# Redesigning a minibinder for a Bacteroidota thioredoxin

A histidine flanked by glycines marked one loop of the site on this Bacteroidota thioredoxin, which faced a 67-residue helical minibinder. All structures and binding effects described here were computed, and none was observed experimentally.

Target sequence: MKKIFLYLLSLGITISCFSQMDSTVLPPYKRSRLVPAFDLLMTDSVSHYTRNDLPSSKPVLIILFDPNCDHCQHETEEILKNIDSLRNIEIVMATNADFADLKKFYQHYDLEKFKNIKAGIEPKSYLATFFAIHNLPYLAMYNGHGVLLRTHEGGMKVENIVKVFQLD

Starting binder: NEQEEENEEYARELFAEYKADPDNIKFQRKRIRKYLIAMGLADEDDDEDKEYTDEQALAFFRSVAAQ

Folding the sequences together gives this model.
């Protein structure tokens, strides 16, 4: 007759299940401060550039862009005009545009001549989802340890980009 | 103090992210190695694929959080 009391199941079960649920509510880029696992198809249409190819000692600027976006073109022009102040960072330019459009953009700005700029197609648009972007260009700045410093939606003045990497 | 407590909390959050995913461990290995060599705590002759202890990785993330 005394089995009643021990609704042991209900008490023990409730304690073990639910302490973790709150830790997963943040958007991905706020839960994950490390450089996201991107994979870019390069302009040669065969080579890939991934986060594991990043230099281990350089800060990283990730730019999500579209070759046909006027604000993206302006940001690119400002970066190239001021490239000497950005020589110490790796610049990763990712787009989900058509390959032909990327190739035109790449050739138009002569991006091949800048050793610290990598530009490619991200076919799965993982970065756009990871950062929960609404507008282009989108900038994500990581320190030389691969840890997030800042994000910025829209064009950003190069002097302010430099300040983010030199604030420390 | 409050800043030191915030830095420690941040370092442990970074460490937890690192430990949760083998791909993050692989990604950070080069950076942890570079930090430990700079601090005189690892050898430049060590294997590039060397796995670091939790204490070594946490020391790296503490240095990052203090920046």
């Amino acid at each position: 007759m005394k089995k009643i009391f021990l609704y042991l199941l209900s008490l023990g079960i409730t304690i073990s299940c639910f302490s973790q649920m709150d830790s997963t509510v943040l958007p991905p880029y706020k839960r994950s401060r490390l450089v996201p696992a991107f994979d870019l198809l390069m302009t040669d249409s065969v080579s890939h550039y991934t986060r594991n190819d990043l230099p281990s000692s350089k800060p990283v600027l990730i730019i999500l862009f579209d070759p046909n976006c006027d604000h993206c073109q302006h940001e690119t022009e400002e970066i190239l005009k001021n490239i000497d102040s950005l020589r110490n960072i790796e610049i990763v330019m990712a787009t989900n545009a058509d390959f032909a459009d990327l190739k035109k953009f790449y050739q138009h700005y002569d991006l091949e001549k800048f050793k610290n700029i990598k530009a490619g197609i991200e076919p799965k648009s993982y970065l756009a989802t990871f950062f929960a972007i609404h507008n282009l260009p989108y900038l994500a700045m990581y320190n030389g340890h691969g840890v997030l410093l800042r994000t910025h939606e829209g064009g950003m003045k190069v002097e302010n980009i430099v300040k983010v990497f030199q604030l420390d | 103090n409050e800043q030191e407590e915030e830095n420690e909390e941040y370092a442990r959050e970074l460490f937890a992210e690192y430990k949760a995913d083998p791909d993050n461990i692989k990604f950070q290995r080069k950076r942890i190695r570079k930090y430990l060599i700079a601090m005189g705590l690892a050898d430049e002759d060590d294997d590039e694929d060397k796995e670091y202890t939790d204490e070594q990785a946490l020391a790296f993330f503490r240095s990052v959080a203090a920046q």

The binder's first helix lay along target S32, R33 and L34. Its second ran past target R51 and S56, and its third met target H145 and V147. Each design altered the parent sequence, the best so far, and was compared with it. Substitutions were discarded unless noted.

## E13Y/L14K

E13Y/L14K made the modelled interaction much weaker. Binder E13 had formed a salt bridge with target R33, while L14 lay against target R33 and V147. No reliable pose emerged, but removing an acid and adding a lysine beside an arginine plausibly introduced repulsion.

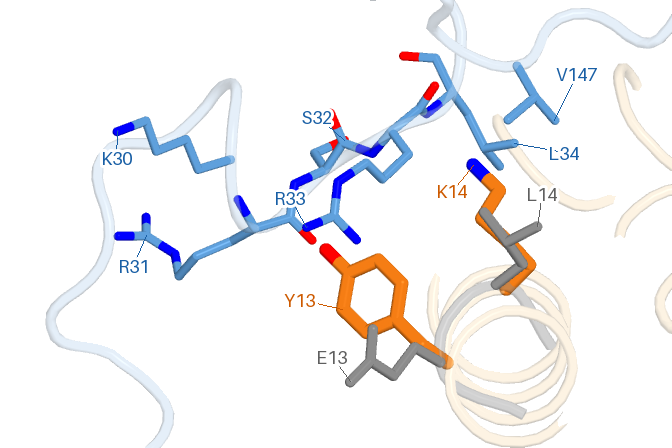
E13Y/L14K overlaid on the parent pose near target R33 and V147, with old side chains gray, new ones orange and target residues blue. These views use one predicted model apiece and draw its polar contacts as dashes; the discussion ignores those that don't recur across predictions.

## E13D/K34T

With E13D/K34T, predicted binding was essentially unchanged. The shorter binder D13 lost the salt bridge to target R33, and T34 only grazed target S56, whereas the lysine had rested on target S57. Neither original contact seemed essential.

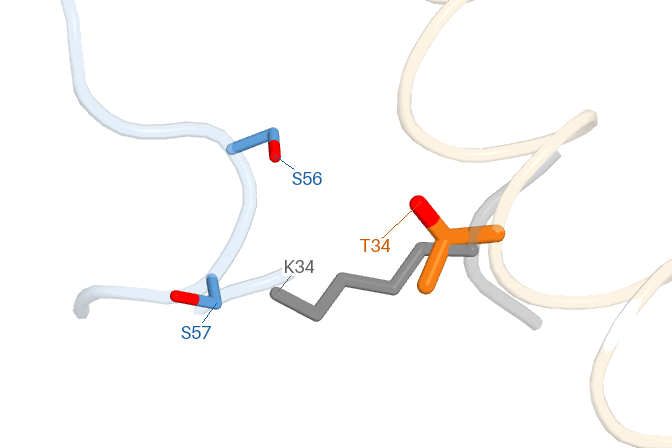
K34T beside target S56 and S57.

## F27Q/R31S/Q67K

F27Q/R31S/Q67K sharply weakened the modelled interaction and left the pose uncertain. Binder F27 had fitted against target V35, R51 and G146, and binder R31 had hydrogen-bonded to the backbone of target P55. Binder Q67 had hardly reached the target, so replacing the two large helix 2 side chains with smaller polar ones was the likelier cause.

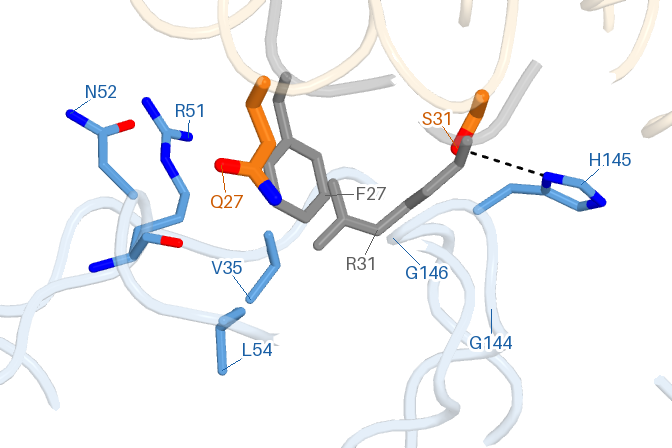
F27Q/R31S near target V35, R51 and H145.

## F60R/V64A

The modelled interaction got weaker with F60R/V64A, and the binder could not be placed reliably. Both original helix 3 residues had covered target H145, with the valine also reaching target V147. A charged arginine and a small alanine probably covered this loop less well.

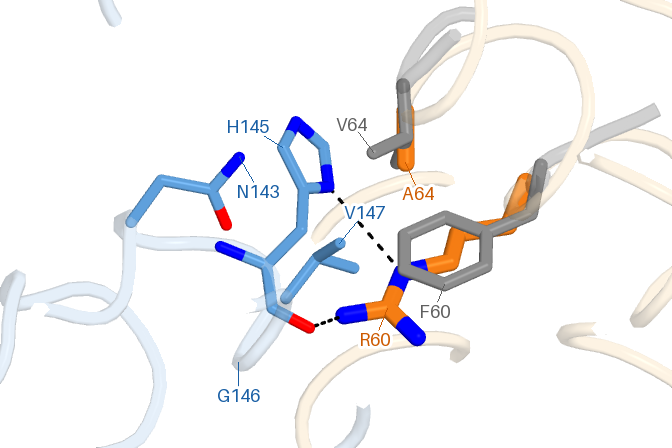
F60R/V64A near target H145 and V147.

## V64S/Q67M

V64S/Q67M made the modelled interaction much stronger and became the parent sequence. Binder S64 gave up contact with target V147 but hydrogen-bonded to target H145. The terminal methionine settled against target N143 and H145, and binder R31 gained a bond to the backbone of target L54. Either substitution could have driven the gain.

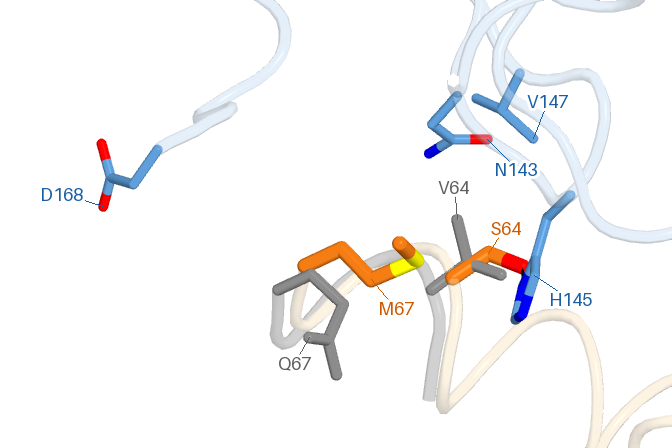
V64S/Q67M with target N143, H145, V147 and D168.

## L14M/Q28R

After L14M/Q28R, the modelled interaction was far weaker, with no dependable pose. Binder L14 had touched target R33 and V147, and Q28 had hydrogen-bonded to the backbone of target H145. Methionine preserved nonpolar character, so the bulky, charged arginine was the more obvious suspect.

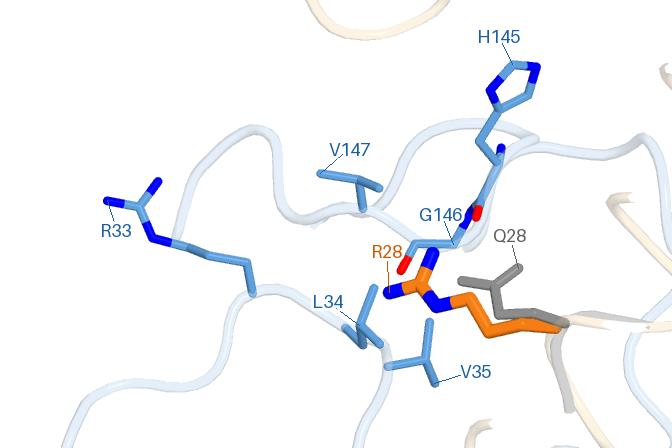
Q28R overlaid on the parent pose near target L34 and H145.

## Y10D/L14Y

Y10D/L14Y left the modelled interaction about level. Binder position 10 lost its contact with target R33, while Y14 took over the leucine's contacts with target R33 and V147. Position 14 apparently had room for a ring, although a gain and a loss might have cancelled.

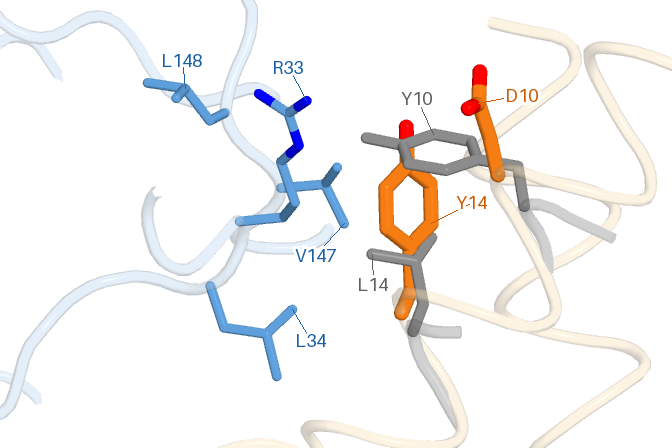
Y10D/L14Y beside target R33 and V147.

## E17D/M67Q

E17D/M67Q weakened the modelled interaction greatly. Binder E17 had hydrogen-bonded to the backbones of target R33 and L34, but aspartate, a carbon shorter, lost the L34 bond. Binder Q67 also barely reached target N143 and H145, where methionine had rested. The loss at position 17 suggested that reach mattered as well as charge.

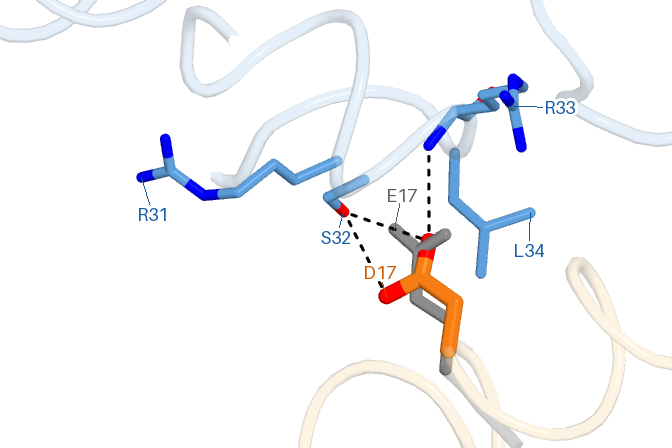
E17D against target S32, R33 and L34.

## L14F/N24L

A much weaker modelled interaction followed L14F/N24L. Binder F14 retained the contacts with target R33 and V147. Binder L24 still touched target L34 but could not reproduce the asparagine's hydrogen bond to target R51, and neighbouring binder D23 lost its bond to that arginine too. These polar losses offered the likelier explanation.

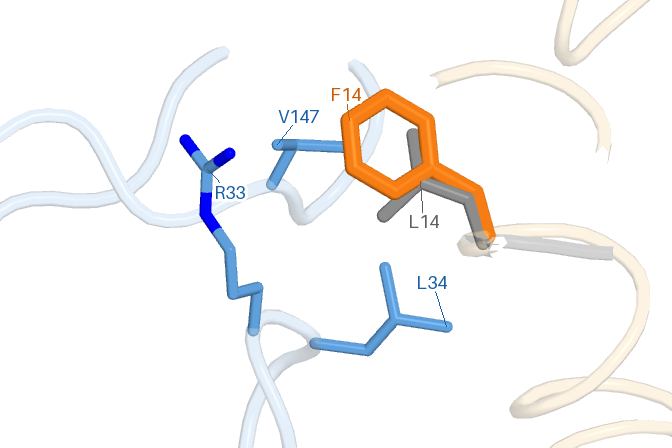
L14F beside target R33, L34 and V147.

## L14N/E17D

L14N/E17D left the modelled interaction far weaker and the binder's position unresolved. A polar amide replaced the leucine facing target V147, and the acid that had bonded to the backbones of target R33 and L34 was shortened. Together they may have loosened helix 1.

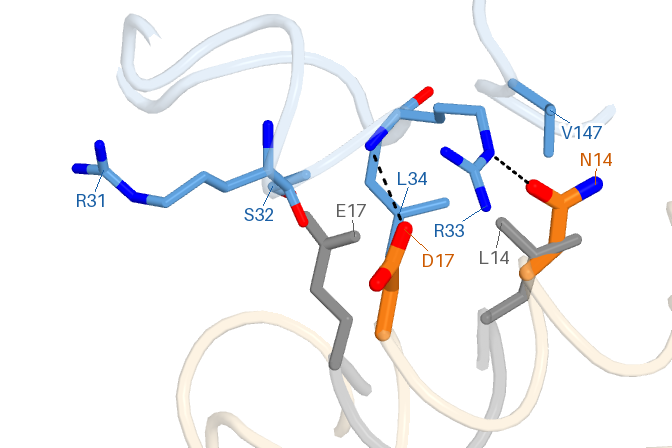
L14N/E17D near target R33, L34 and V147.

## R31Y/M39Q/M67Q

R31Y/M39Q/M67Q strengthened the modelled interaction and became the parent sequence. Binder Y31 gave up the arginine's bonds to the backbones of target L54 and P55, but spread across target S56, G144, H145 and G146. Glycines leave backbone exposed, which can suit a flat ring. Binder K30 and K34 gained bonds to the backbones of target R51 and S56, respectively.

Neither new glutamine held a lasting target contact, making tyrosine the probable, though unproven, contributor. Because M67Q was tolerated here, suspicion for the earlier E17D/M67Q loss shifted toward the aspartate.

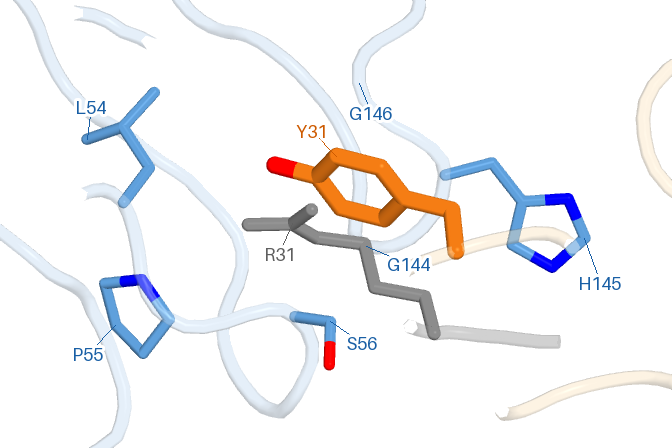
R31Y among target S56, G144, H145 and G146.

## K26R/Q28F

K26R/Q28F made little difference to the modelled interaction. Binder position 26 lost a marginal contact with target N52, while F28 kept the glutamine's contact with target L34 and added G146. Losses nearby, including the bond from binder K30 to target R51, may have offset the extra packing.

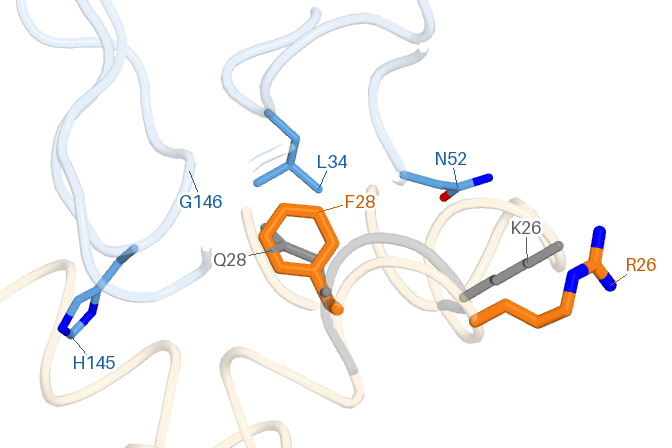
K26R/Q28F near target L34, N52 and G146.

## Q28M/S64V

The modelled interaction got stronger with Q28M/S64V, which became the parent sequence. Binder M28 met target L34 as glutamine had, but with a nonpolar side chain better matched to leucine. Binder V64 traded the hydrogen bond to target H145 for renewed contact with V147. Serine was therefore not required in this background, though the gain could not be assigned to either substitution.

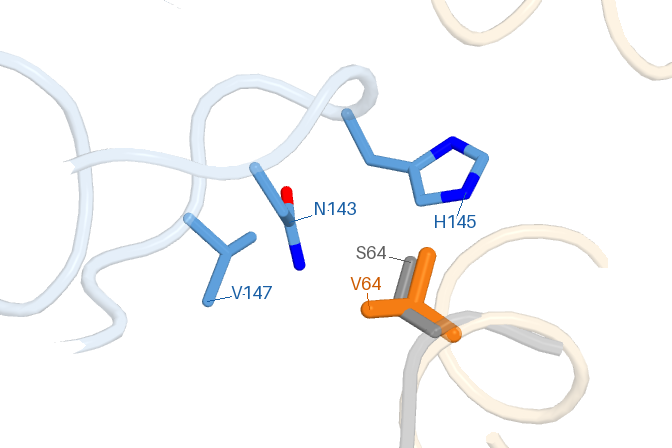
S64V beside target N143, H145 and V147.

## E17D/F27L/K30E

E17D/F27L/K30E weakened the modelled interaction severely, and no clear pose remained. Besides shortening binder E17, it removed the ring lying against target V35, R51 and L54. Binder K30 had donated hydrogen bonds to the backbones of target R51, N52 and L54, which a glutamate side chain could not do. Any of these changes might have been responsible.

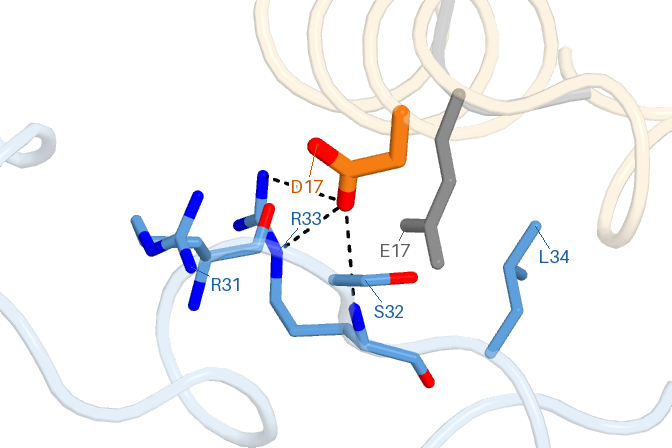
E17D near target S32, R33 and L34.

## Y10M/Y31L

With Y10M/Y31L, the modelled interaction became much weaker. Binder M10 only brushed target R33, where tyrosine had packed. Binder L31 retained target H145 but lost S56, G144 and G146. Since the contact at position 10 had seemed dispensable earlier, the reduced coverage at position 31 was the more probable cause.

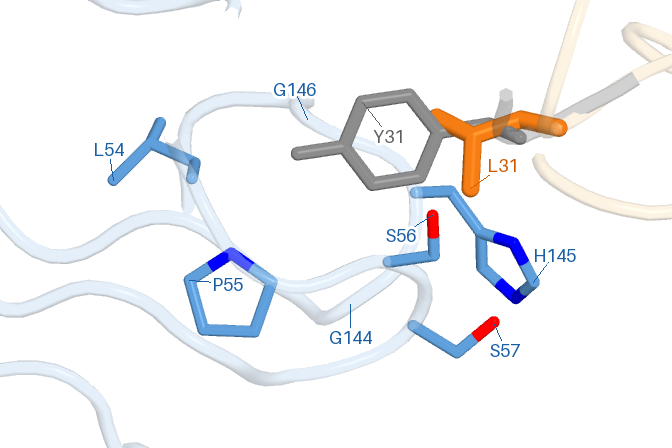
Y31L near target S56, G144, H145 and G146.

## E17D/K34L

E17D/K34L produced a far weaker modelled interaction. Binder D17 again missed the backbone of target L34. The new binder leucine still touched target S56 but lacked the lysine's bond to its backbone. Every design containing E17D had now fared much worse, although none carried it alone.

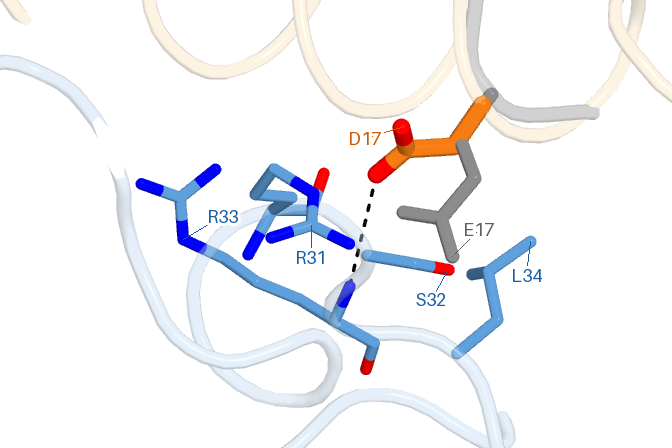
E17D beside target S32, R33 and L34.

## L14D/F27Y

L14D/F27Y made the modelled interaction much weaker. Binder D14 gained a salt bridge with target R33 but lost V147, and Y27 kept target V35 and R51 but lost L54. Binder E17 also lost its bond to the backbone of target L34. The new charge pair apparently could not compensate for these losses.

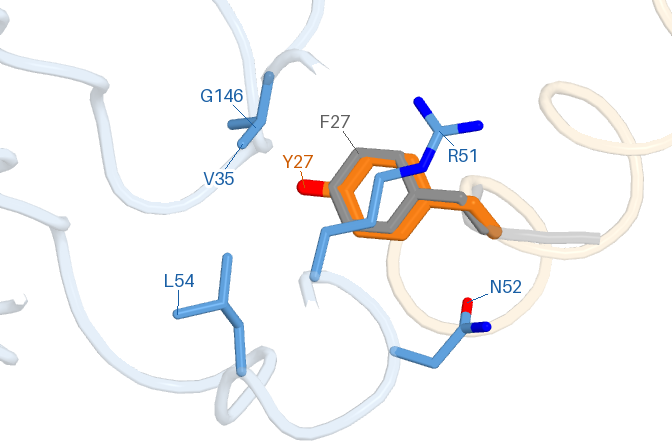
F27Y among target V35, R51 and L54.

## N24L/F27W/M28L

The modelled interaction weakened drastically with N24L/F27W/M28L, which yielded no trustworthy pose. The design removed the amide that bonded to target R51, enlarged the ring beside target V35 and L54, and put a branched side chain against target L34. Lost hydrogen bonding and crowding were both plausible causes.

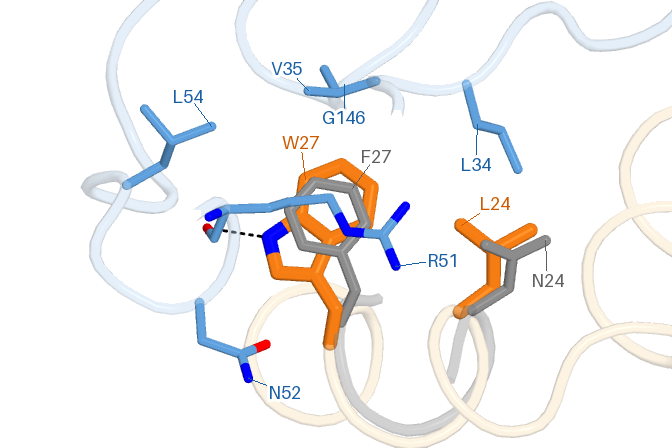
N24L/F27W near target L34, V35, R51 and L54.

## What this target wants from a binder

The best design was the one produced by Q28M/S64V. It differed from the start by Q28M/R31Y/M39Q, had a confidently modelled interface and was predicted to bind much more strongly.

Final binder: NEQEEENEEYARELFAEYKADPDNIKFMRKYIRKYLIAQGLADEDDDEDKEYTDEQALAFFRSVAAQ

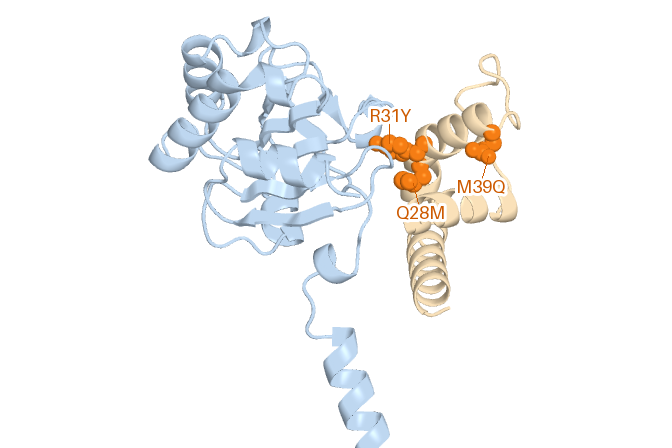
The final complex, with the target pale blue, the binder pale orange and side chains that differ from the start shown as orange spheres.

Because substitutions were always combined, individual preferences remained inferences. On binder helix 1, the predictions favored glutamate at 17, long enough to reach the backbones of target R33 and L34, and leucine or tyrosine at 14 against target V147.

On helix 2, they favored asparagine at 24 for target R51, phenylalanine at 27 against target V35 and L54, and methionine at 28 against target L34. Lysine at 30 supplied hydrogen bonds to the target backbone, and tyrosine at 31 covered the glycines around target H145. On helix 3, F60 and V64 completed the packing against that histidine.

Binder positions 10, 13 and 26 appeared more forgiving. The predictions argued against shortening E17, putting leucine at 24, replacing F27, placing a charge at 14 or using a small or aliphatic side chain at 31. Overall, they favored broad nonpolar and aromatic coverage, held in place by polar side chains able to reach the target's exposed backbone.